# Substitutions in a minibinder against a Nocardia anti-sigma factor antagonist

An arginine, followed closely by proline, valine and leucine side chains, puts a positive charge beside a nonpolar surface on the target, an anti-sigma factor antagonist from Nocardia. The binder designed against this largely helical site has 63 residues.

Target sequence: MSSESAPRALEVEVRSAEGTVVVTVHGEIDMASAPRLQSALDEALRDTPAAVVVDMSNVGFLGSAGLSVLLAASEATGSGGLRVVPSDAARRPIEVTALDRLLTVCDSVEAALAVDETQAPS

Starting binder: SNPGSLAAKAIILSLKKARATETKDDYLIKKDLLMDLYGKFSDAERAEVDSTVAVYDEKYKNQ

The two are predicted to dock like this:
């Protein structure tokens, strides 16, 4: 993360955990940065994971271009396959657009990962 | 149906049910998303979006 206010400073990390891919996002998701999120989600979906978690807990802004990217990813994963963890700033546009009825919104990455695992004790 | 069509339906319903405290900024978030998805809509969906945007552009024009 840059220490100065660099424009379009979006950081995206992708990791895999047992059939689930976690895409962690830092920064602002706007028209300029949304393509980087799209590319990360395309990569996350390449191996047809059971679920994708988009961790936006450190996202400072989520614009309509980012919402469009999330919807496209939701279509690609099917019902319950895309899970999002919003920051306070990201939660408002999700709620205003009623996307909280279409996306699986979780309070934490742990909660998002546990959606499947309550049915699979070790 | 697909998530884009479901999103459009949900947004349109939310505009019709908006509380009196909904601002122009809230409306513009909804409109921007509808317009971002517009190219993927069917002709029927586009017609519904067009008529909805016309109504709510008028509602919020003076805010």
């Amino acid at each position: 993360m840059s220490s100065e206010s660099a424009p379009r400073a979006l950081e995206v990390e992708v990791r895999s955990a047992e059939g689930t891919v976690v895409v962690t996002v830092h920064g602002e998701i706007d028209m300029a940065s949304a393509p980087r999120l799209q590319s990360a989600l395309d990569e996350a979906l390449r191996d047809t994971p059971a679920a994708v978690v988009v961790d936006m807990s450190n996202v400072g802004f989520l614009g309509s271009a980012g919402l469009s990217v999330l919807l496209a990813a939701s279509e690609a994963t099917g019902s319950g396959g895309l899970r999002v963890v919003p920051s306070d700033a990201a939660r408002r546009p999700i709620e205003v657009t009623a996307l909280d009825r279409l996306l699986t919104v979780c309070d934490s990455v742990e909660a998002a990962l546990a959606v499947d695992e309550t049915q699979a004790p070790s | 149906s697909n998530p884009g069509s479901l999103a459009a339906k949900a947004i349109i319903l939310s505009l019709k049910k908006a509380r009196a405290t909904e601002t122009k900024d809230d409306y513009l978030i909804k409109k921007d998303l509808l317009m971002d998805l517009y190219g993927k809509f069917s002709d029927a969906e586009r017609a519904e979006v067009d008529s909805t945007v016309a109504v709510y552009d008028e509602k919020y024009k003076n805010q």

All structures and binding effects here are computed and await testing by experiment.

At the start, binder helix 2 supplies most of the interface, from D26 at target R92 to D36 at target S64 and L37 at target L71. Each step modifies the parent, meaning the best design so far, and substitutions carry forward only where stated.

## 1. L6Y/I29A

Following L6Y/I29A, the binder is predicted to bind far less tightly. In the parent, L6 in helix 1 rests on target L102, and I29 in helix 2 covers target P93 and V96. The variant cannot be placed reliably, so either the bulky ring or the loss of nonpolar surface at position 29 could be responsible.

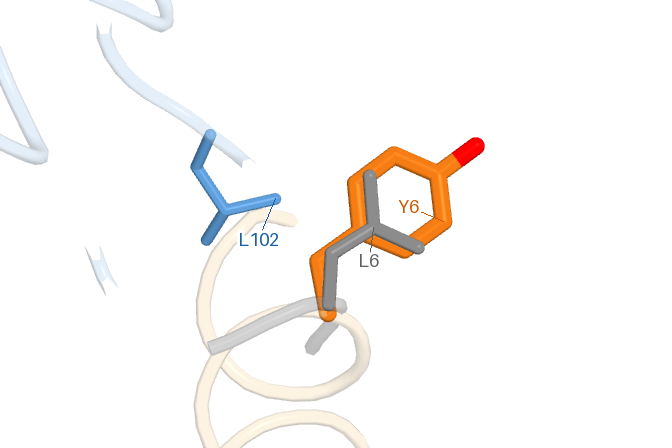
L6Y near target L102, with the old side chain in gray, the new one in orange and the target in blue. The close-ups each come from a single predicted structure, whose polar contacts are dashed; the description keeps to bonds found in a majority of the models.

## 2. K30N

K30N versus the parent: much weaker predicted binding. In helix 2, the lysine lies against target V96, whereas asparagine hydrogen-bonds to the V96 backbone and touches target T97. Binder A10 gains target L102, but I11 leaves target T97 and I29 leaves target P93. These packing losses may outweigh the new bond.

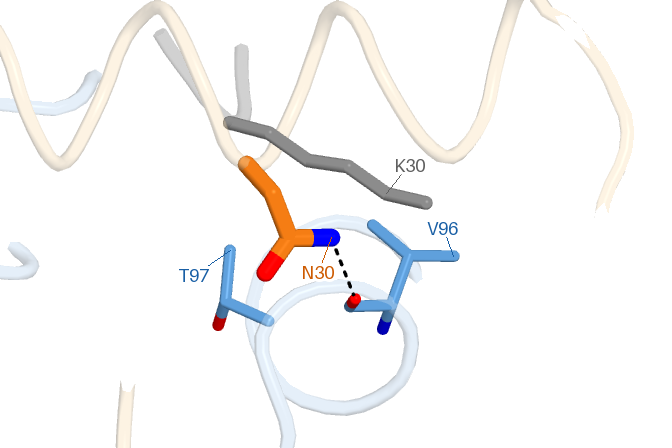
K30N with target V96 and T97.

## 3. A7V

Computed for A7V: much weaker binding. The helix 1 alanine only grazes target L71, L99 and L102, while valine meets target L67 and S68 in a shifted pose. Binder L6 loses target L102, and D26 loses target V96. In this parent, the larger side chain appears to favor a poorer docking arrangement.

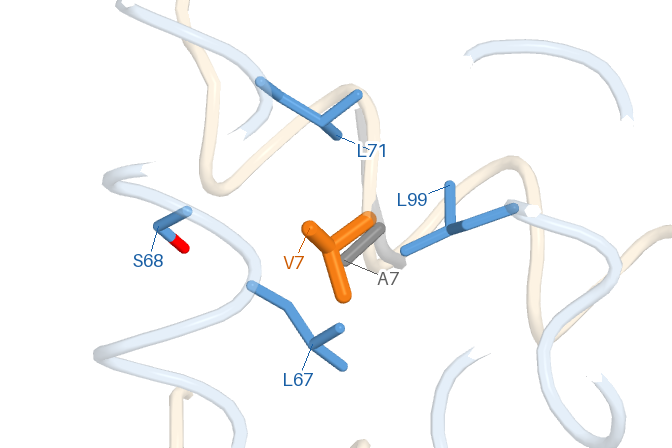
A7V with target L67, S68, L71 and L99, the old binder superposed on the new pose.

## 4. K30Y

Against the parent, the K30Y variant loses heavily on predicted affinity. Tyrosine gives up the lysine's contact with target V96 and scarcely reaches target T97. The binder shifts, separating its L6, I11 and L37 from target L102, T97 and L71, respectively. The rigid ring seems to fit poorly here.

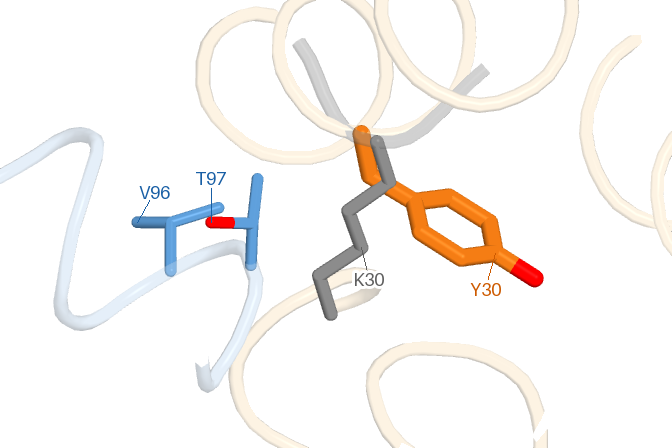
K30Y with target V96 and T97.

## 5. L6Y/L37S

With L6Y/L37S, the binder is predicted to underperform the parent by a wide margin. As the pose moves, Y6 trades target L102 for S68, L71 and A72 and hydrogen-bonds to target E75. In helix 2, S37 exchanges packing against target L71 for a hydrogen bond to target S64. Polar groups must shed water to form such bonds, which may make them poor compensation for the leucine contacts.

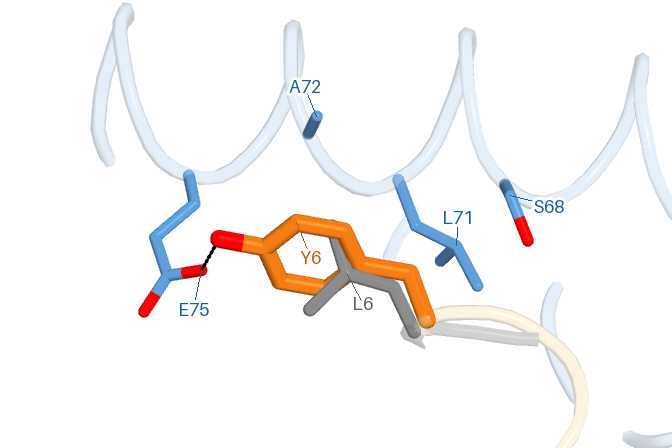
L6Y with target S68, L71, A72 and E75, the old binder superposed on the new pose.

## 6. D26Y/K40Y

Following D26Y/K40Y, the binder is expected to bind far less tightly. Both sites lie in helix 2, where the parent's D26 forms a salt bridge with target R92 and touches target V96, while K40 has no stable partner. Removing the charge is a plausible cause, but the substitutions are not separated and the variant's placement is uncertain.

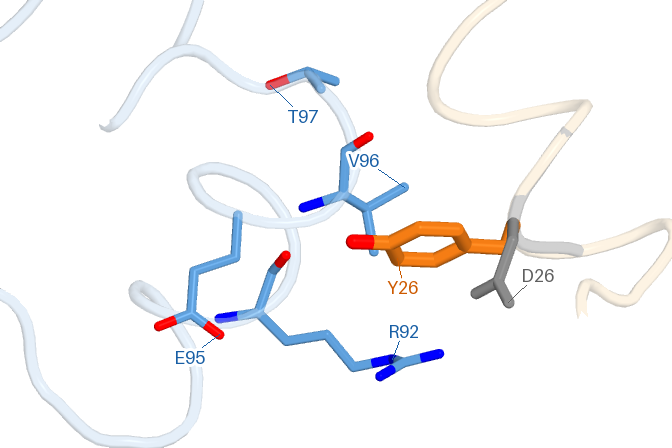
D26Y with target R92, E95, V96 and T97, the variant superposed on the earlier pose.

## 7. D26R/D32P

D26R/D32P versus the parent: far weaker modelled binding. Arginine would put a like charge opposite target R92. Binder D32 only brushes target S64, but proline lacks the amide hydrogen needed for helical hydrogen bonding and may distort helix 2. No dependable pose emerges to distinguish these explanations.

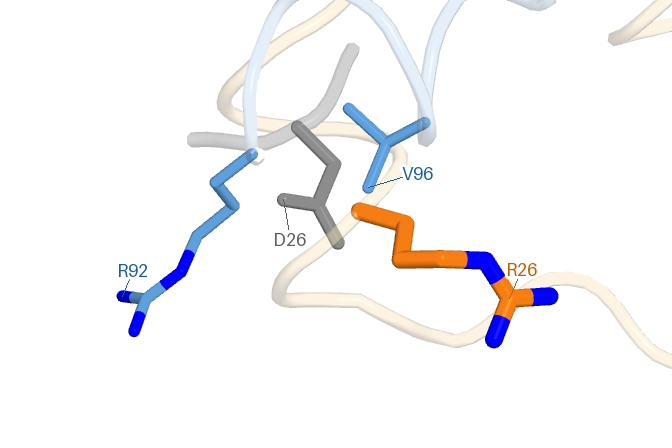
D26R with target R92 and V96.

## 8. K16E/K30N

Computed for K16E/K30N: tighter binding, and this variant becomes the parent. N30 again bonds to the target V96 backbone and touches T97. The pose shifts so that binder L6 lies against target S74 and E75, with its backbone hydrogen-bonded to E75. Binder P3, I11 and L37 lose target E75, T97 and L71, respectively.

Only K16E distinguishes this variant from step 2, so it makes the difference when N30 is present. Yet position 16, in helix 1, has no lasting target contact as either residue. An indirect effect of charge is possible, but the contacts do not establish one.

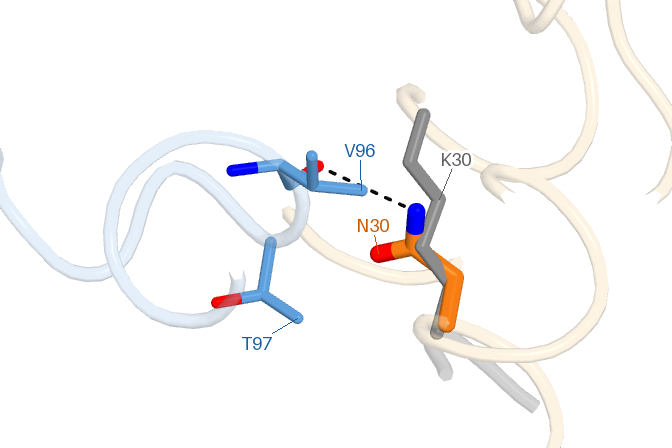
K30N beside target V96 and T97.

## 9. D32E

Against the parent, the D32E variant loses on predicted affinity. The backbone of D32 now hydrogen-bonds to target S64, whereas E32 merely lies against that serine. Since the charge is unchanged, the extra length probably disturbs the local geometry.

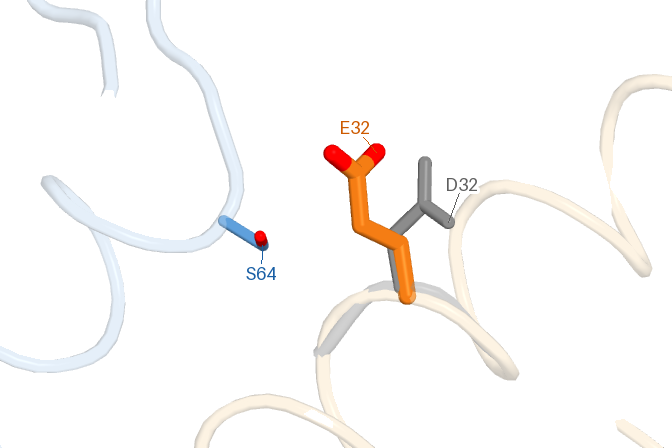
D32E with target S64.

## 10. A7V

With A7V, the binder is predicted to outperform the parent, and the substitution is kept. A7 has no persistent contact in this pose, and valine only skims target E75, too little to explain the gain. The contrast with step 3 suggests that the pose adopted with K16E/K30N changes what position 7 can accommodate.

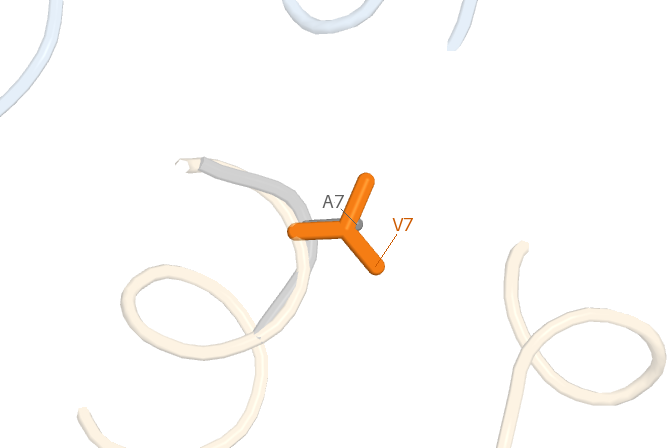
A7V, with no target residue near enough to draw.

## 11. K9Y

Following K9Y, the binder is predicted to bind much less tightly. K9 in helix 1 leans on target L102, presumably through its aliphatic stem, while tyrosine finds no stable partner. Binder L6, L13 and K17 also lose target L102, R101 and V96, respectively, suggesting a disturbance along the helix.

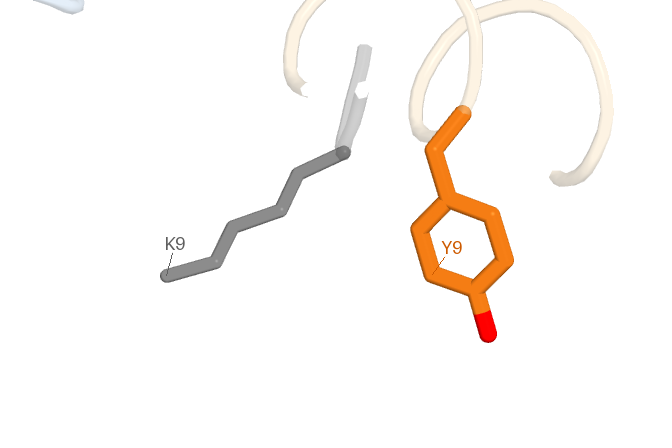
K9Y, with the old binder superposed on the new pose and no target residue near enough to draw.

## 12. N2P/D36T

N2P/D36T versus the parent: about equivalent in predicted binding, so the parent stands. Loop position 2 has no regular target contact either way. T36 keeps the aspartate's hydrogen bond and packing with target S64 but drops its bond to the target A65 backbone. Binder L33 and L37 gain target L67 and S68, while L6 loses target L102, and these changes may cancel.

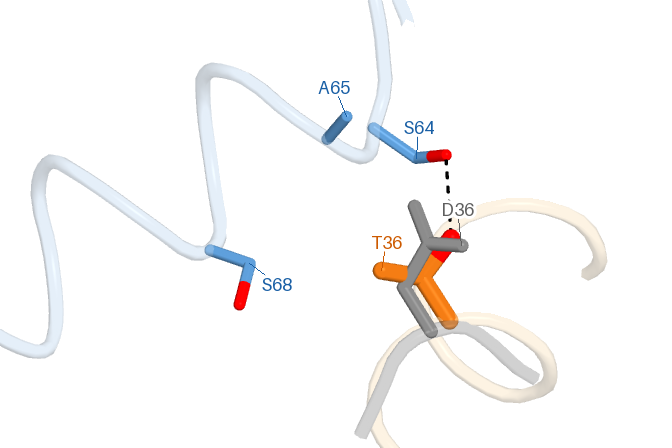
D36T with target S64, A65 and S68.

## 13. A10I/L13V

Computed for A10I/L13V: much weaker binding. In helix 1, I10 keeps target L71 and adds L102, but V13 reaches only target A98, where leucine also spans R101 and L102. The L6 backbone bond to target E75 and the K17 contact with target V96 disappear. Shorter reach at 13, crowding at 10, or both may unseat the helix.

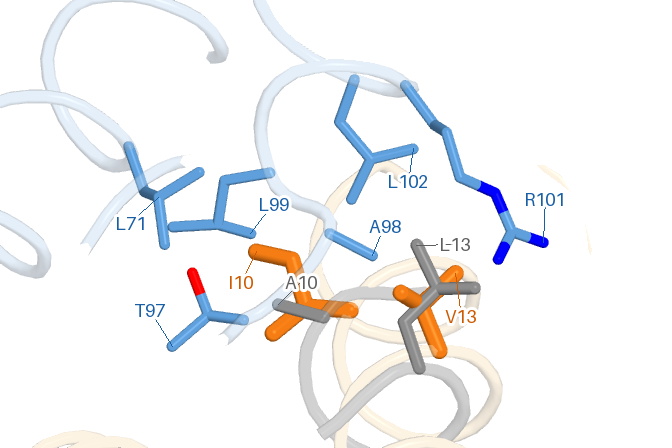
A10I/L13V with target L71, A98, R101 and L102 among the residues drawn.

## 14. T21S/D36T

Against the parent, the T21S/D36T variant wins on predicted affinity, and both substitutions carry forward. T36 again holds target S64 without the A65 bond, and binder L33 gains target L67. Unlike in step 12, L6 retains target L102, which may account for the difference. Loop position 21 has no stable contact before or after, and neither substitution can be credited alone.

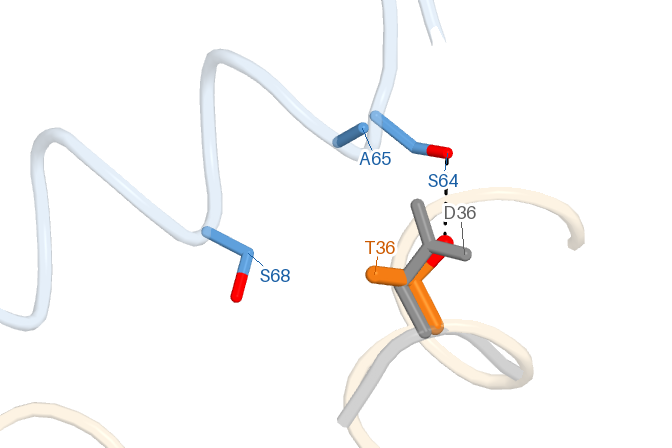
D36T beside target S64, A65 and S68.

## 15. L13F/N30R

With L13F/N30R, the binder is predicted to fall far short of the parent. R30 preserves the hydrogen bond to the target V96 backbone but lies against V96 instead of T97. F13 loses the leucine's hold on target A98, R101 and L102, and the shifted pose takes binder L6 off target S74 and E75. As in step 13, leucine's shape seems important at 13, although neither step isolates it.

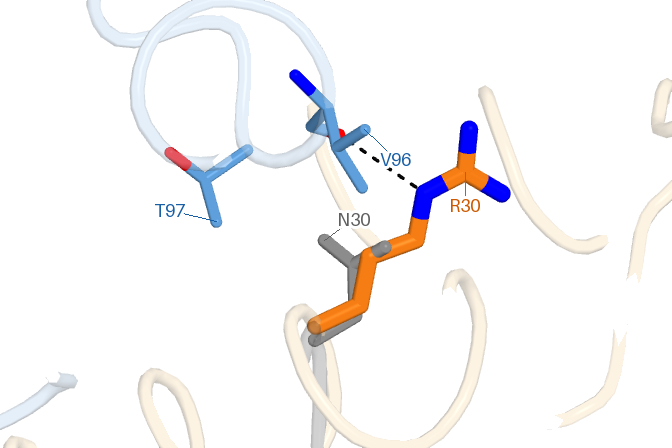
N30R with target V96 and T97.

## 16. L6Q/L37F

Following L6Q/L37F, the binder is expected to bind about as tightly as the parent, which is retained. Q6 keeps the backbone bond to target E75, touches target L71 and E75, and hydrogen-bonds to target S74 and the L102 backbone. F37 meets target L71 instead of S68. These gains may be offset as binder D32 and T36 lose their bonds to target S64 and L33 leaves target L67.

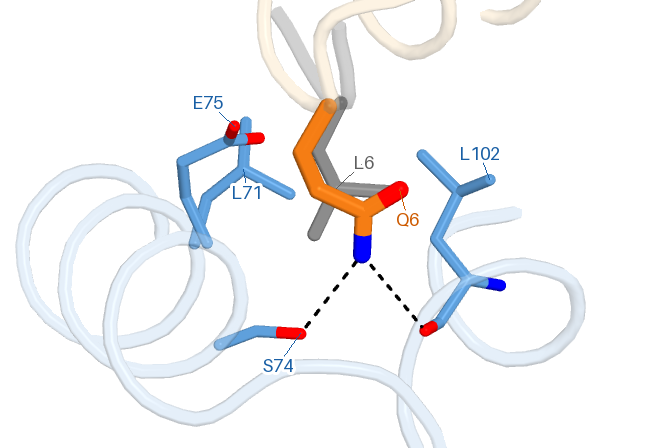
L6Q with target L71, S74, E75 and L102.

## 17. S14T/D26E

S14T/D26E versus the parent: roughly equivalent in computed binding, and neither is kept. Position 14 in helix 1 stays marginal, brushing target T97 and now L99. E26 still touches target V96 but lacks the salt bridge to target R92. That bridge may therefore be dispensable, at least while the side chain remains acidic.

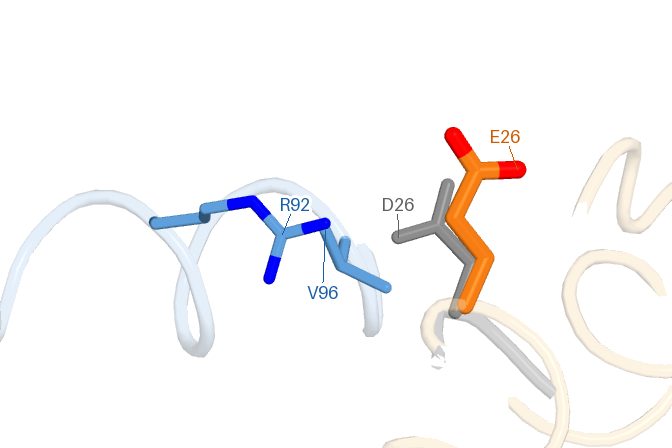
D26E with target R92 and V96.

## 18. I29V/L33I

Computed for I29V/L33I: much weaker binding. V29 retains target P93 and V96, but I33 abandons the leucine's partners, target L67, T97 and L99, for S64. Binder K17 also moves from target V96 to T97, near the like charge of target R101. The contacts point to position 33, where branching next to the backbone may spoil the fit, though I29V could contribute.

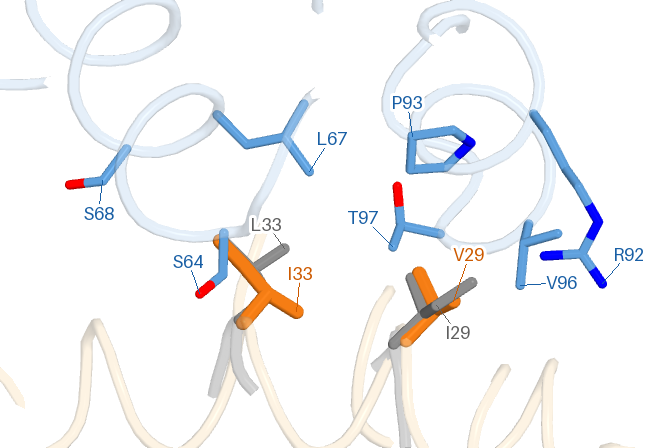
I29V/L33I with target S64, L67, P93, V96 and T97 among the residues drawn.

## 19. K9L/D26Y

Against the parent, the K9L/D26Y variant loses heavily on predicted affinity. L9 maintains contact with target L102. Y26 still touches target V96 but cannot form the salt bridge with R92, and binder I29 loses target P93. Together with steps 6, 7 and 17, this suggests a preference for an acid at 26, although each includes a second substitution.

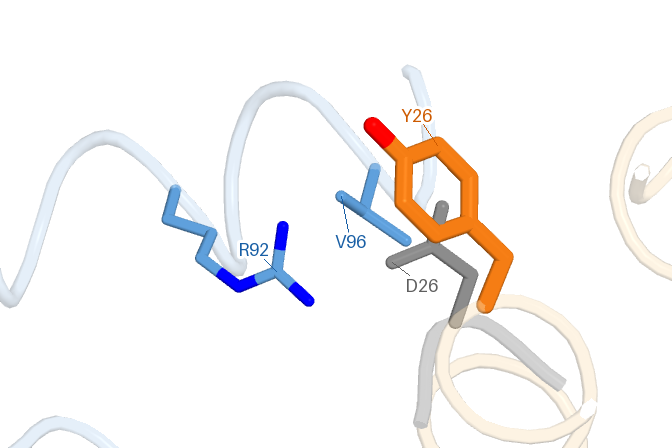
D26Y beside target R92 and V96.

## What the target favors

The best design comes from step 14 and carries A7V/K16E/T21S/K30N/D36T. It is predicted to bind far better than the starting binder, with a confidently modelled interface.

Final binder: SNPGSLVAKAIILSLEKARASETKDDYLINKDLLMTLYGKFSDAERAEVDSTVAVYDEKYKNQ

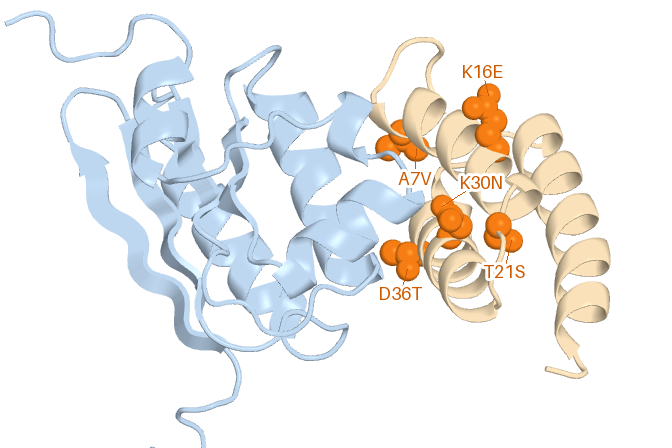
The final complex, with the target in pale blue, the binder in pale orange and side chains that differ from the start as orange spheres.

On binder helix 1, the predictions favor leucine at 13 across target A98, R101 and L102, a small alanine at 10 against target L71, and lysine at 9 on target L102. Binder L6 lies against target S74, E75 and L102, and glutamine is tolerated there alongside L37F.

On helix 2, they favor leucine at 33 against target L67, T97 and L99, isoleucine at 29 over target P93 and V96, and an acid at 26 near target R92. Binder L37 adds packing against target S68. Hydrogen bonds run from T36 and the D32 backbone to target S64, and from N30 to the target V96 backbone. Context matters, since N30 is favored only in the company of E16, and V7 only after both.

The predictions disfavor tyrosine at binder positions 9 and 30 and glutamate at 32. Paired substitutions also argue, less directly, against tyrosine at 6, tyrosine or arginine at 26, proline within helix 2, and even conservative replacements of L13 or L33.